Student: What is the target, and where does the binder sit on it?

Tutor: It is ribosomal protein L5 from Candidatus Micrarchaeum acidiphilum ARMAN-2. The site is largely a face of strands, bordered by loops and a few helical residues.

Student: The target sequence is: MAAKKDKQKNHMRDIRVDKLVLNIGTGSESQPQENAKRLLTLITGRKPADSIAKRRNPTFKISKGNKIGAFVTIRGSAADELFKKLAGAVDNKVKESSLTNNTLNFGIKEYIDISGIKYDPKIGMLGMNVNVAFRRRGGARVAIKKRANGRIKASHKIIGPKELEEMLKEKYNIQVGAVQ

The starting design, a three-helix minibinder of 70 residues, is: DESEKLLEQFYQQFLVMLQIAEEDPDDEDTDLMFQGLVKQYKNKKFSGDNKKIFEDLLEYMEEKFKEYRQ

What kind of evidence do we have?

Tutor: Every structure and binding outcome here is computed, and nothing has been measured. Each design is compared with the baseline, the best design so far.

Student: Would I20P/D29N/T30V/L32K be worth keeping for binding?

Tutor: No, predicted binding declines sharply, and the binder cannot be placed reliably. In the baseline, its Ile20 on helix 1 rests against target Val21 and Phe71. On helix 2, Asp29 forms a salt bridge with target Arg75, Thr30 hydrogen-bonds to target Lys19, and Leu32 meets target Asn102. Proline may distort the helix while other edits remove polar pairings, but no single edit can be blamed.

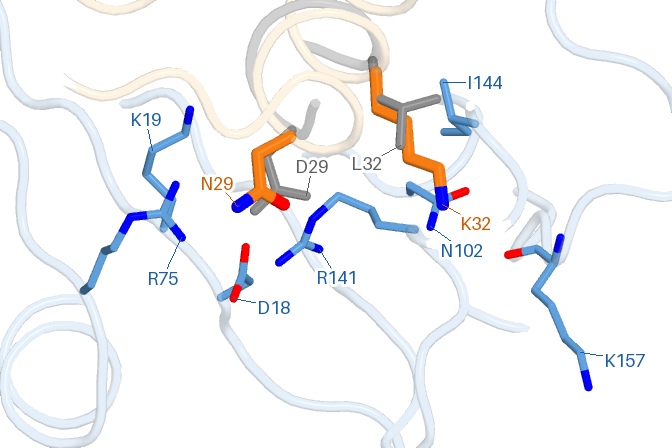
D29N and L32K are laid onto the baseline pose near target Lys19, Arg75 and Asn102, with old side chains gray, new ones orange and target residues blue. These views use one predicted model apiece and draw its polar contacts as dashes; the text counts only contacts that most of the models share.

Student: Does Q13H/T30Q/G36Y/R69E favour binding or disfavour it?

Tutor: It strongly disfavours it in the prediction, again leaving no trustworthy pose. In the baseline, binder Gln13 and Thr30 hydrogen-bond to target Asn131 and Lys19 respectively, while Arg69 on helix 3 has no lasting contact. Binder Gly36 grazes target Thr100, Thr103 and Asn105, so tyrosine might crowd that spot, though its effect is not isolated.

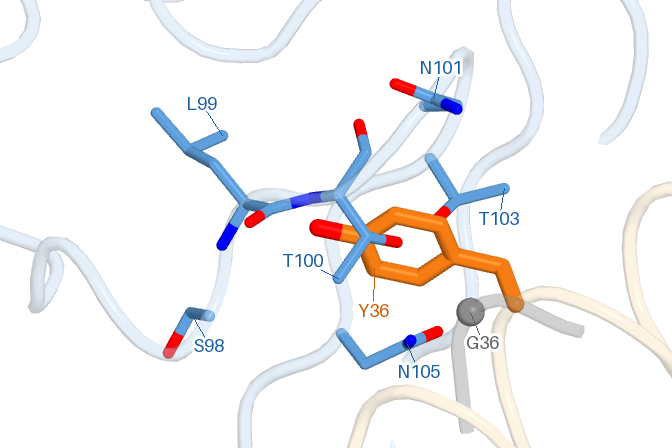
G36Y is laid onto the baseline pose near target Thr100, Thr103 and Asn105.

Student: Is the Q12T design a stronger binder, a weaker one, or no different?

Tutor: About the same, as modelled. Threonine on helix 1 lies against target Gly25 just as glutamine does, suggesting that this contact needs no long side chain. The edit is not kept.

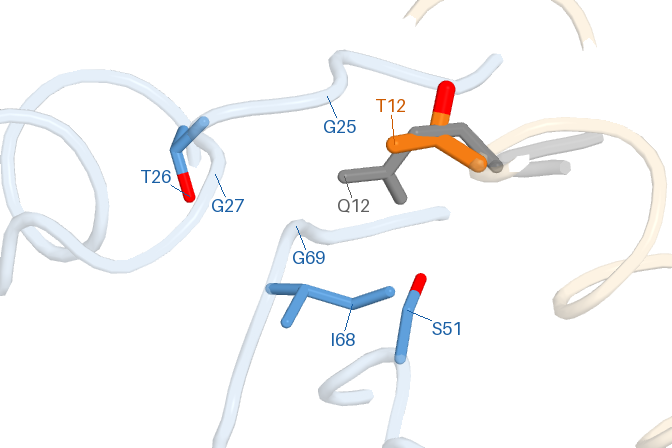
Q12T is shown with target Gly25, Ser51 and Ile68.

Student: With D27Y/E28M, is binding increased, decreased or unchanged?

Tutor: Predicted binding is decreased. Asp27, in the binder loop before helix 2, pairs with target Lys19 and Arg75, whereas tyrosine finds no stable partner. Binder Met28 keeps the contact with target Ile144 and trades Arg141 for Ala154. Removing acids beside this basic patch plausibly hurts, even though binder Asp24 takes over the salt bridges.

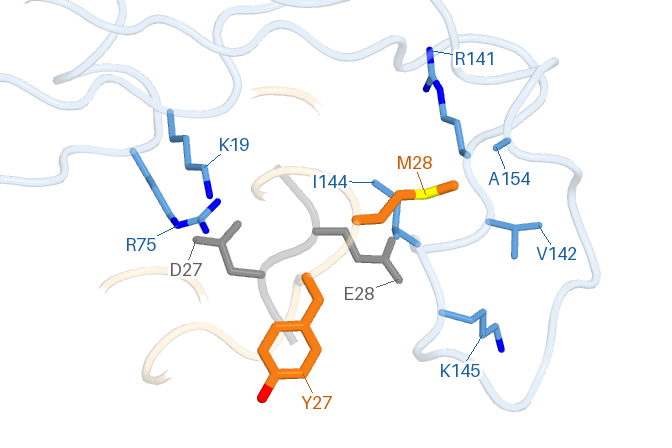
D27Y and E28M are shown with target Lys19, Arg75, Arg141 and Ile144.

Student: Does I20L compromise recognition of the target?

Tutor: No, predicted recognition improves, and this becomes the baseline. Isoleucine touches target Val21 and Phe71, while leucine retains only Phe71. Elsewhere, binder Tyr11 reaches target Ile68 and binder Gln12 hydrogen-bonds to target Ser51. Leucine suits helices better and may let helix 1 settle differently, but its own contacts do not explain the gain.

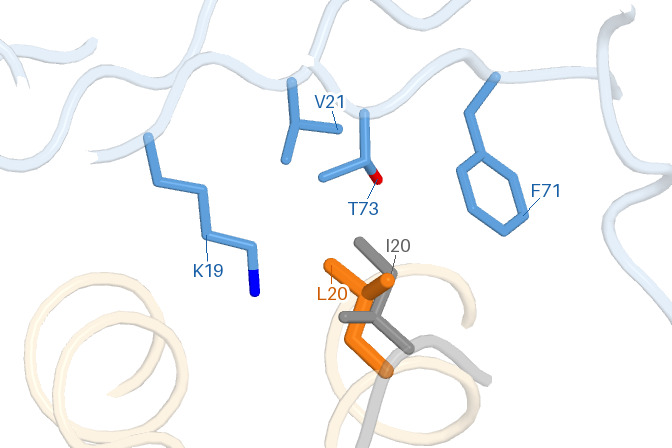
I20L is shown with target Val21 and Phe71.

Student: If D29E were adopted, would it be worth keeping?

Tutor: No, binding is expected to decline. Binder Asp29 lies against target Asp18, Lys19 and Ala133 and pairs with Arg75. Glutamate loses target Lys19 and Arg75 yet stays near the repelling charge of Asp18. The extra methylene seems to put the acid out of position.

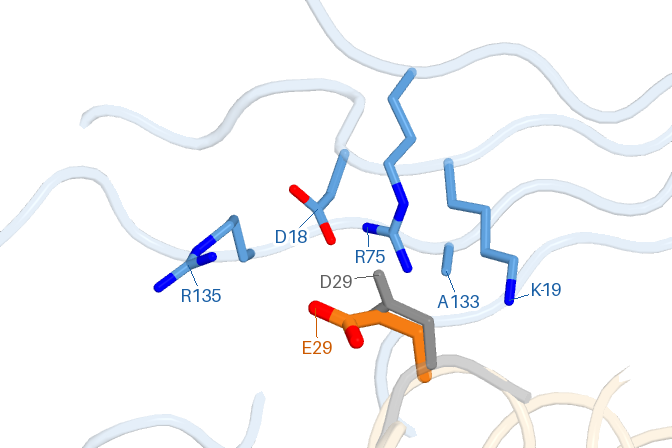
D29E is shown with target Asp18, Lys19 and Arg75.

Student: Does Q13N/L15E favour binding or disfavour it?

Tutor: It favours it in the prediction, so both helix 1 edits join the baseline. Binder Asn13 stays against target Asn129 but hydrogen-bonds to Asn23 instead of Asn131. Binder Glu15 touches target Lys54 and Ile68, as leucine does. Its charge may suit that lysine, although no salt bridge appears and neither edit can be credited alone.

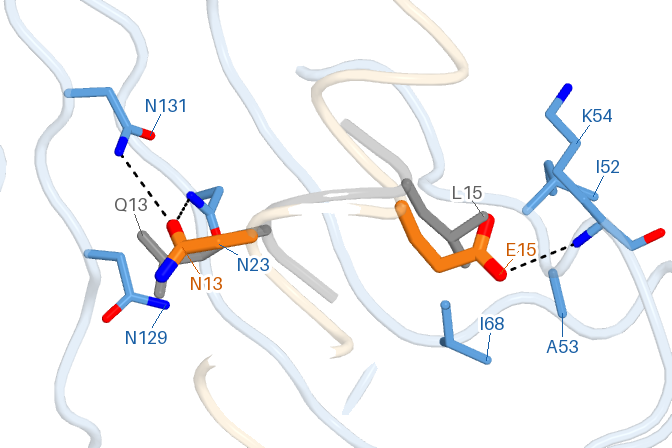
Q13N and L15E are shown with target Asn23, Lys54, Ile68 and Asn129.

Student: Where does Q12L/M17L/L32Y/G36L belong: stronger binder, weaker binder or no change?

Tutor: Weaker binder, by prediction. Binder Leu12 keeps target Gly25 and swaps Ile24 for Gly27 and Ile68, while binder Leu17 loses methionine's contact with target Asn131. On helix 2, Tyr32 and Leu36 spread across the target from Ser98 to Asn105, touching more than their predecessors. Extra contact need not help, perhaps because these bulky groups cover a rather polar surface.

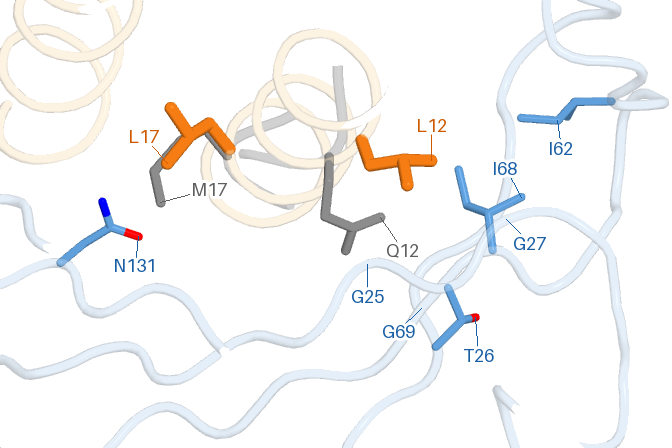
Q12L and M17L are shown with target Gly25, Ile68 and Asn131.

Student: How would you classify the effect of E4M/M17T/K39H/Q40E on binding?

Tutor: Computed binding is decreased. Binder Met4 gains a contact with target Phe60. On helix 2, His39 still meets target Thr100, and Glu40 only skims the surface, as glutamine does. Binder Thr17 loses target Asn131. Both designs replacing Met17 lose that contact and fare worse, which hints that methionine's reach matters without proving it.

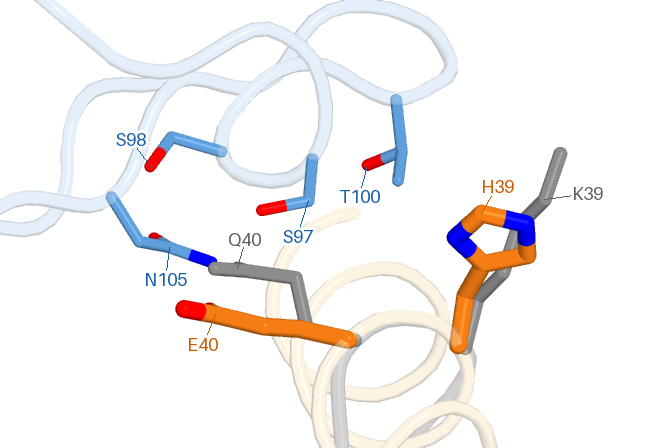
K39H and Q40E are shown with target Ser97, Ser98, Thr100 and Asn105.

Student: Does Q9S/E15D compromise recognition?

Tutor: No, predicted recognition is essentially unaffected, and the baseline stands. Binder position 9 just brushes target Asn129 either way. Binder Asp15 keeps target Lys54 and Ile68, adding Ala53 and a hydrogen bond to the Lys54 backbone. Losses elsewhere, including binder Tyr11 against target Phe60, may offset this.

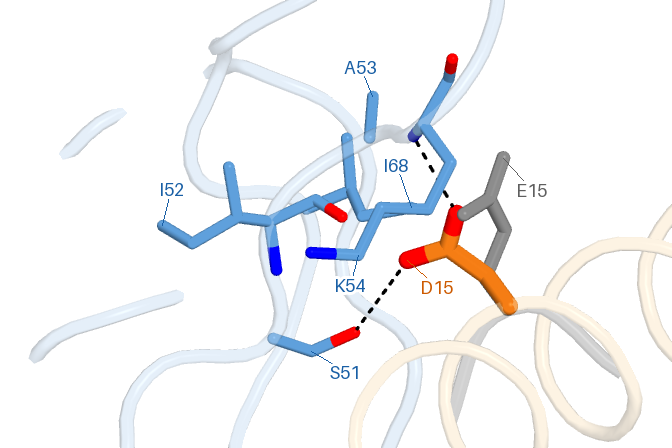
E15D is shown with target Ala53, Lys54 and Ile68.

Student: Would S47T be worth keeping?

Tutor: Not especially; modelled binding barely changes. Neither serine nor threonine in this binder loop holds any contact with the target, so the edit is left out.

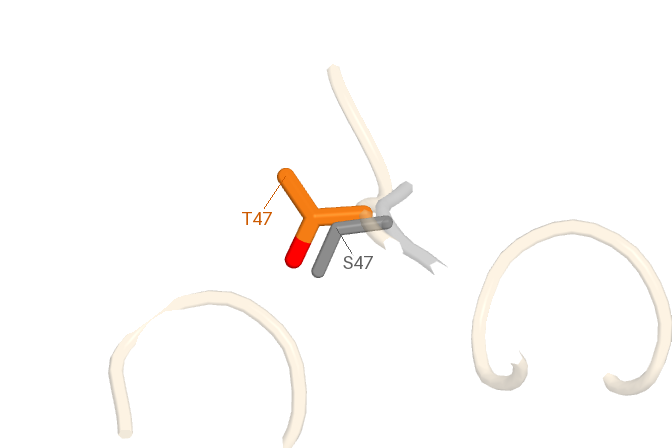
S47T is shown with no target residue near enough to draw.

Student: Is binding favoured or disfavoured by V16L/Q40S/L57T/R69E?

Tutor: Disfavoured, the prediction says. Binder Leu16 meets target Asn23 and Phe71, as valine does, but binder Gln19 loses its contact with that ring, possibly displaced by the larger neighbour. Binder Ser40 and Thr57 give up faint contacts, and Glu69 only grazes target Lys146. Threonine might also weaken helix 3, so the cause remains open.

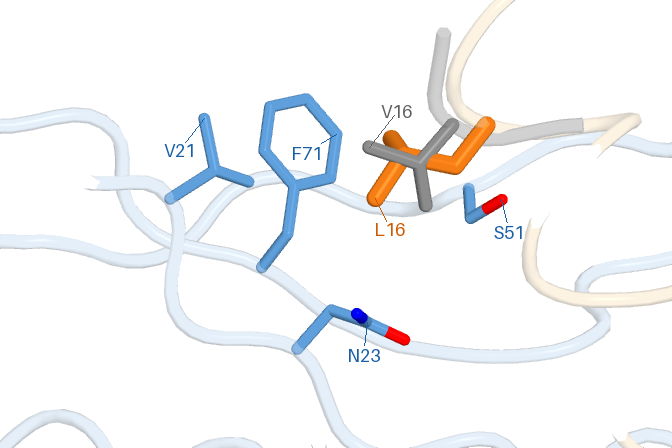
V16L is shown with target Val21, Asn23 and Phe71.

Student: Does D29Y give a stronger binder, a weaker one or no change?

Tutor: A weaker one, as computed. In this baseline, binder Asp29 forms salt bridges with target Arg75 and Arg135. Tyrosine leans on target Asp18 and Arg135 but has no charge to pair. Together with D29E, this suggests that both charge and short length matter here.

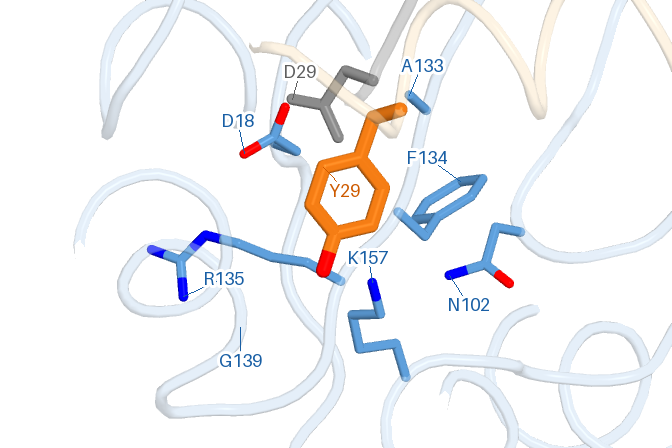
D29Y is shown with target Asp18, Ala133 and Arg135.

Student: Does Q12E/E15R/L32N/M33I leave binding increased, decreased or unchanged?

Tutor: Roughly unchanged in the prediction, so the baseline stays. Binder Glu12 loses target Ile24 but hydrogen-bonds to Asn129, and binder Arg15 exchanges target Lys54 for a hydrogen bond to the Ile52 backbone. Binder Asn32 still meets target Asn102, while binder Ile33 loses target Lys19 and Val21. Gains and losses may cancel, and an acid at position 15 looks dispensable.

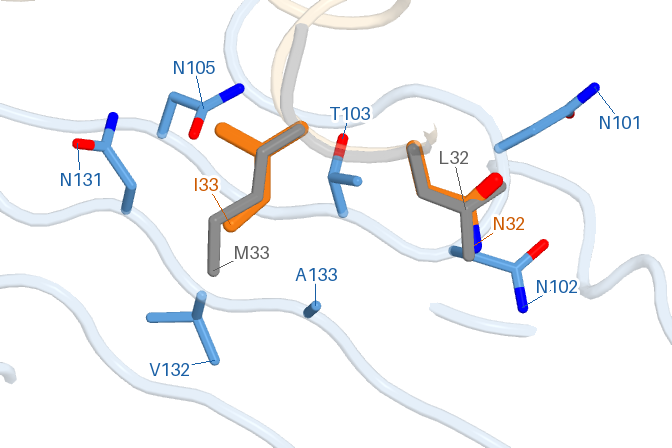
L32N and M33I are shown with target Asn102, Asn131, Val132 and Ala133.

Student: Does M33L compromise recognition of the target?

Tutor: No, recognition is predicted to improve, and the edit enters the baseline. This helix 2 residue stays against the target strand at Asn131, Val132 and Ala133, giving up target Lys19 and Val21 for Thr103. Leucine is less flexible than methionine and may fit that surface at a lower cost in lost motion.

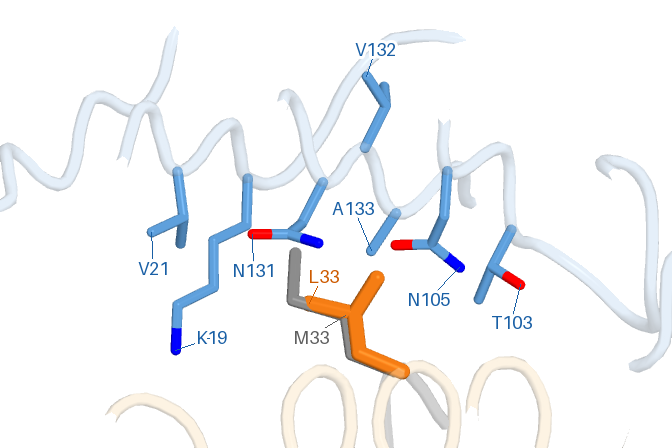
M33L is shown with target Val21, Thr103, Asn131 and Ala133.

Student: If S3Q/E4L/E8L/F14M were adopted, would it be worth keeping?

Tutor: Yes, predicted binding improves, making this the baseline. Near the start of helix 1, Leu4 reaches target Phe60 where glutamate has no stable contact, and Leu8 replaces an acid against the same ring. Nonpolar side chains around an aromatic ring are a plausible explanation. Binder positions 3 and 14 stay off the target before and after, but could contribute through the fold.

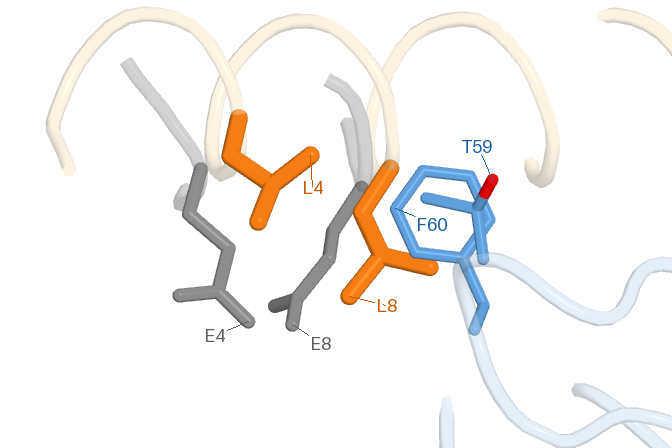
E4L and E8L are shown with target Thr59 and Phe60.

Student: Does Q9E/N13Q/E15Q/L33I favour binding or disfavour it?

Tutor: Neither, it seems from the prediction, and the edits are dropped. Binder Glu9 remains marginal, and Gln13 keeps the hydrogen bond to target Asn131 that Asn13 makes in this baseline. Binder Gln15 retains target Ile68 and adds a hydrogen bond to the Ile52 backbone, while binder Ile33 loses target Thr103. These small shifts may balance.

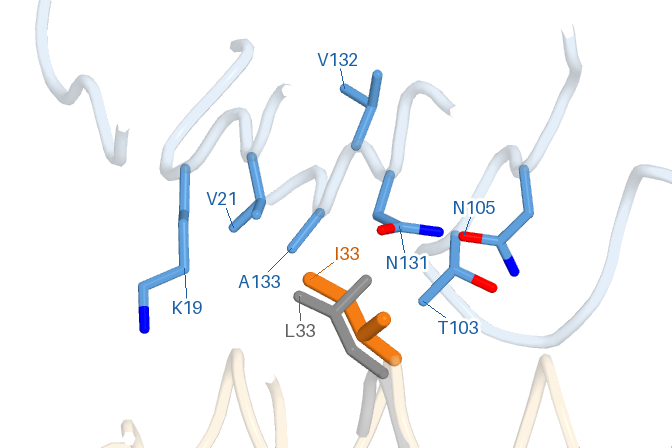
L33I is shown with target Thr103, Asn131, Val132 and Ala133.

Student: Which design is best overall?

Tutor: The one carrying S3Q/E4L/E8L/Q13N/F14M/L15E/I20L/M33L. It is predicted to bind far better than the start, with a confidently modelled interface. Its sequence is: DEQLKLLLQFYQNMEVMLQLAEEDPDDEDTDLLFQGLVKQYKNKKFSGDNKKIFEDLLEYMEEKFKEYRQ

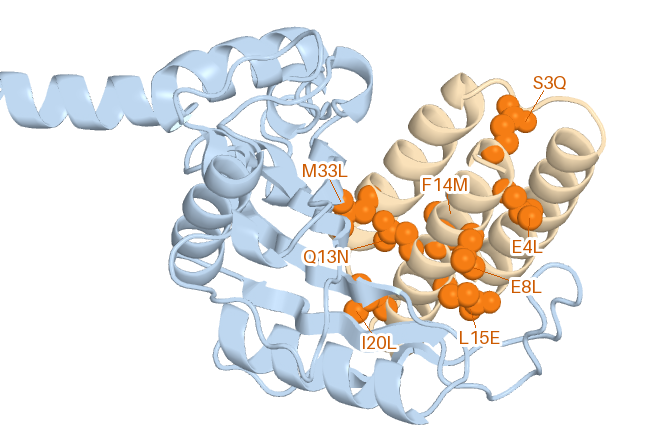
The whole final complex shows the target in pale blue and the binder in pale orange, with side chains that differ from the start as orange spheres.

Student: So what does this target want from a binder?

Tutor: Along helix 1, the predictions favour nonpolar packing: Leu4, Leu8 and Tyr11 around target Phe60, Val16 and Leu20 against target Phe71, and probably Met17 by target Val21 and Asn131. Polar groups accompany these, with binder Asn13 hydrogen-bonding to a target asparagine, Gln19 to the backbone of target Asp50 and Ile52, and Glu22 pairing with target Lys54.

In the following loop and helix 2, they favour acids at binder positions 27 to 29, facing target Lys19, Arg75, Arg135 and Lys157, and leucine at 33 against the target strand. Single edits give the clearest support for binder Leu20, Asp29 and Leu33, while positions 9, 12, 15 and 47 appear more tolerant.

The predictions argue against lengthening binder Asp29 or stripping charge from that acidic stretch. Proline within helix 1, bulk at Gly36 and replacement of Met17 also look best avoided, though that evidence comes only from combined edits.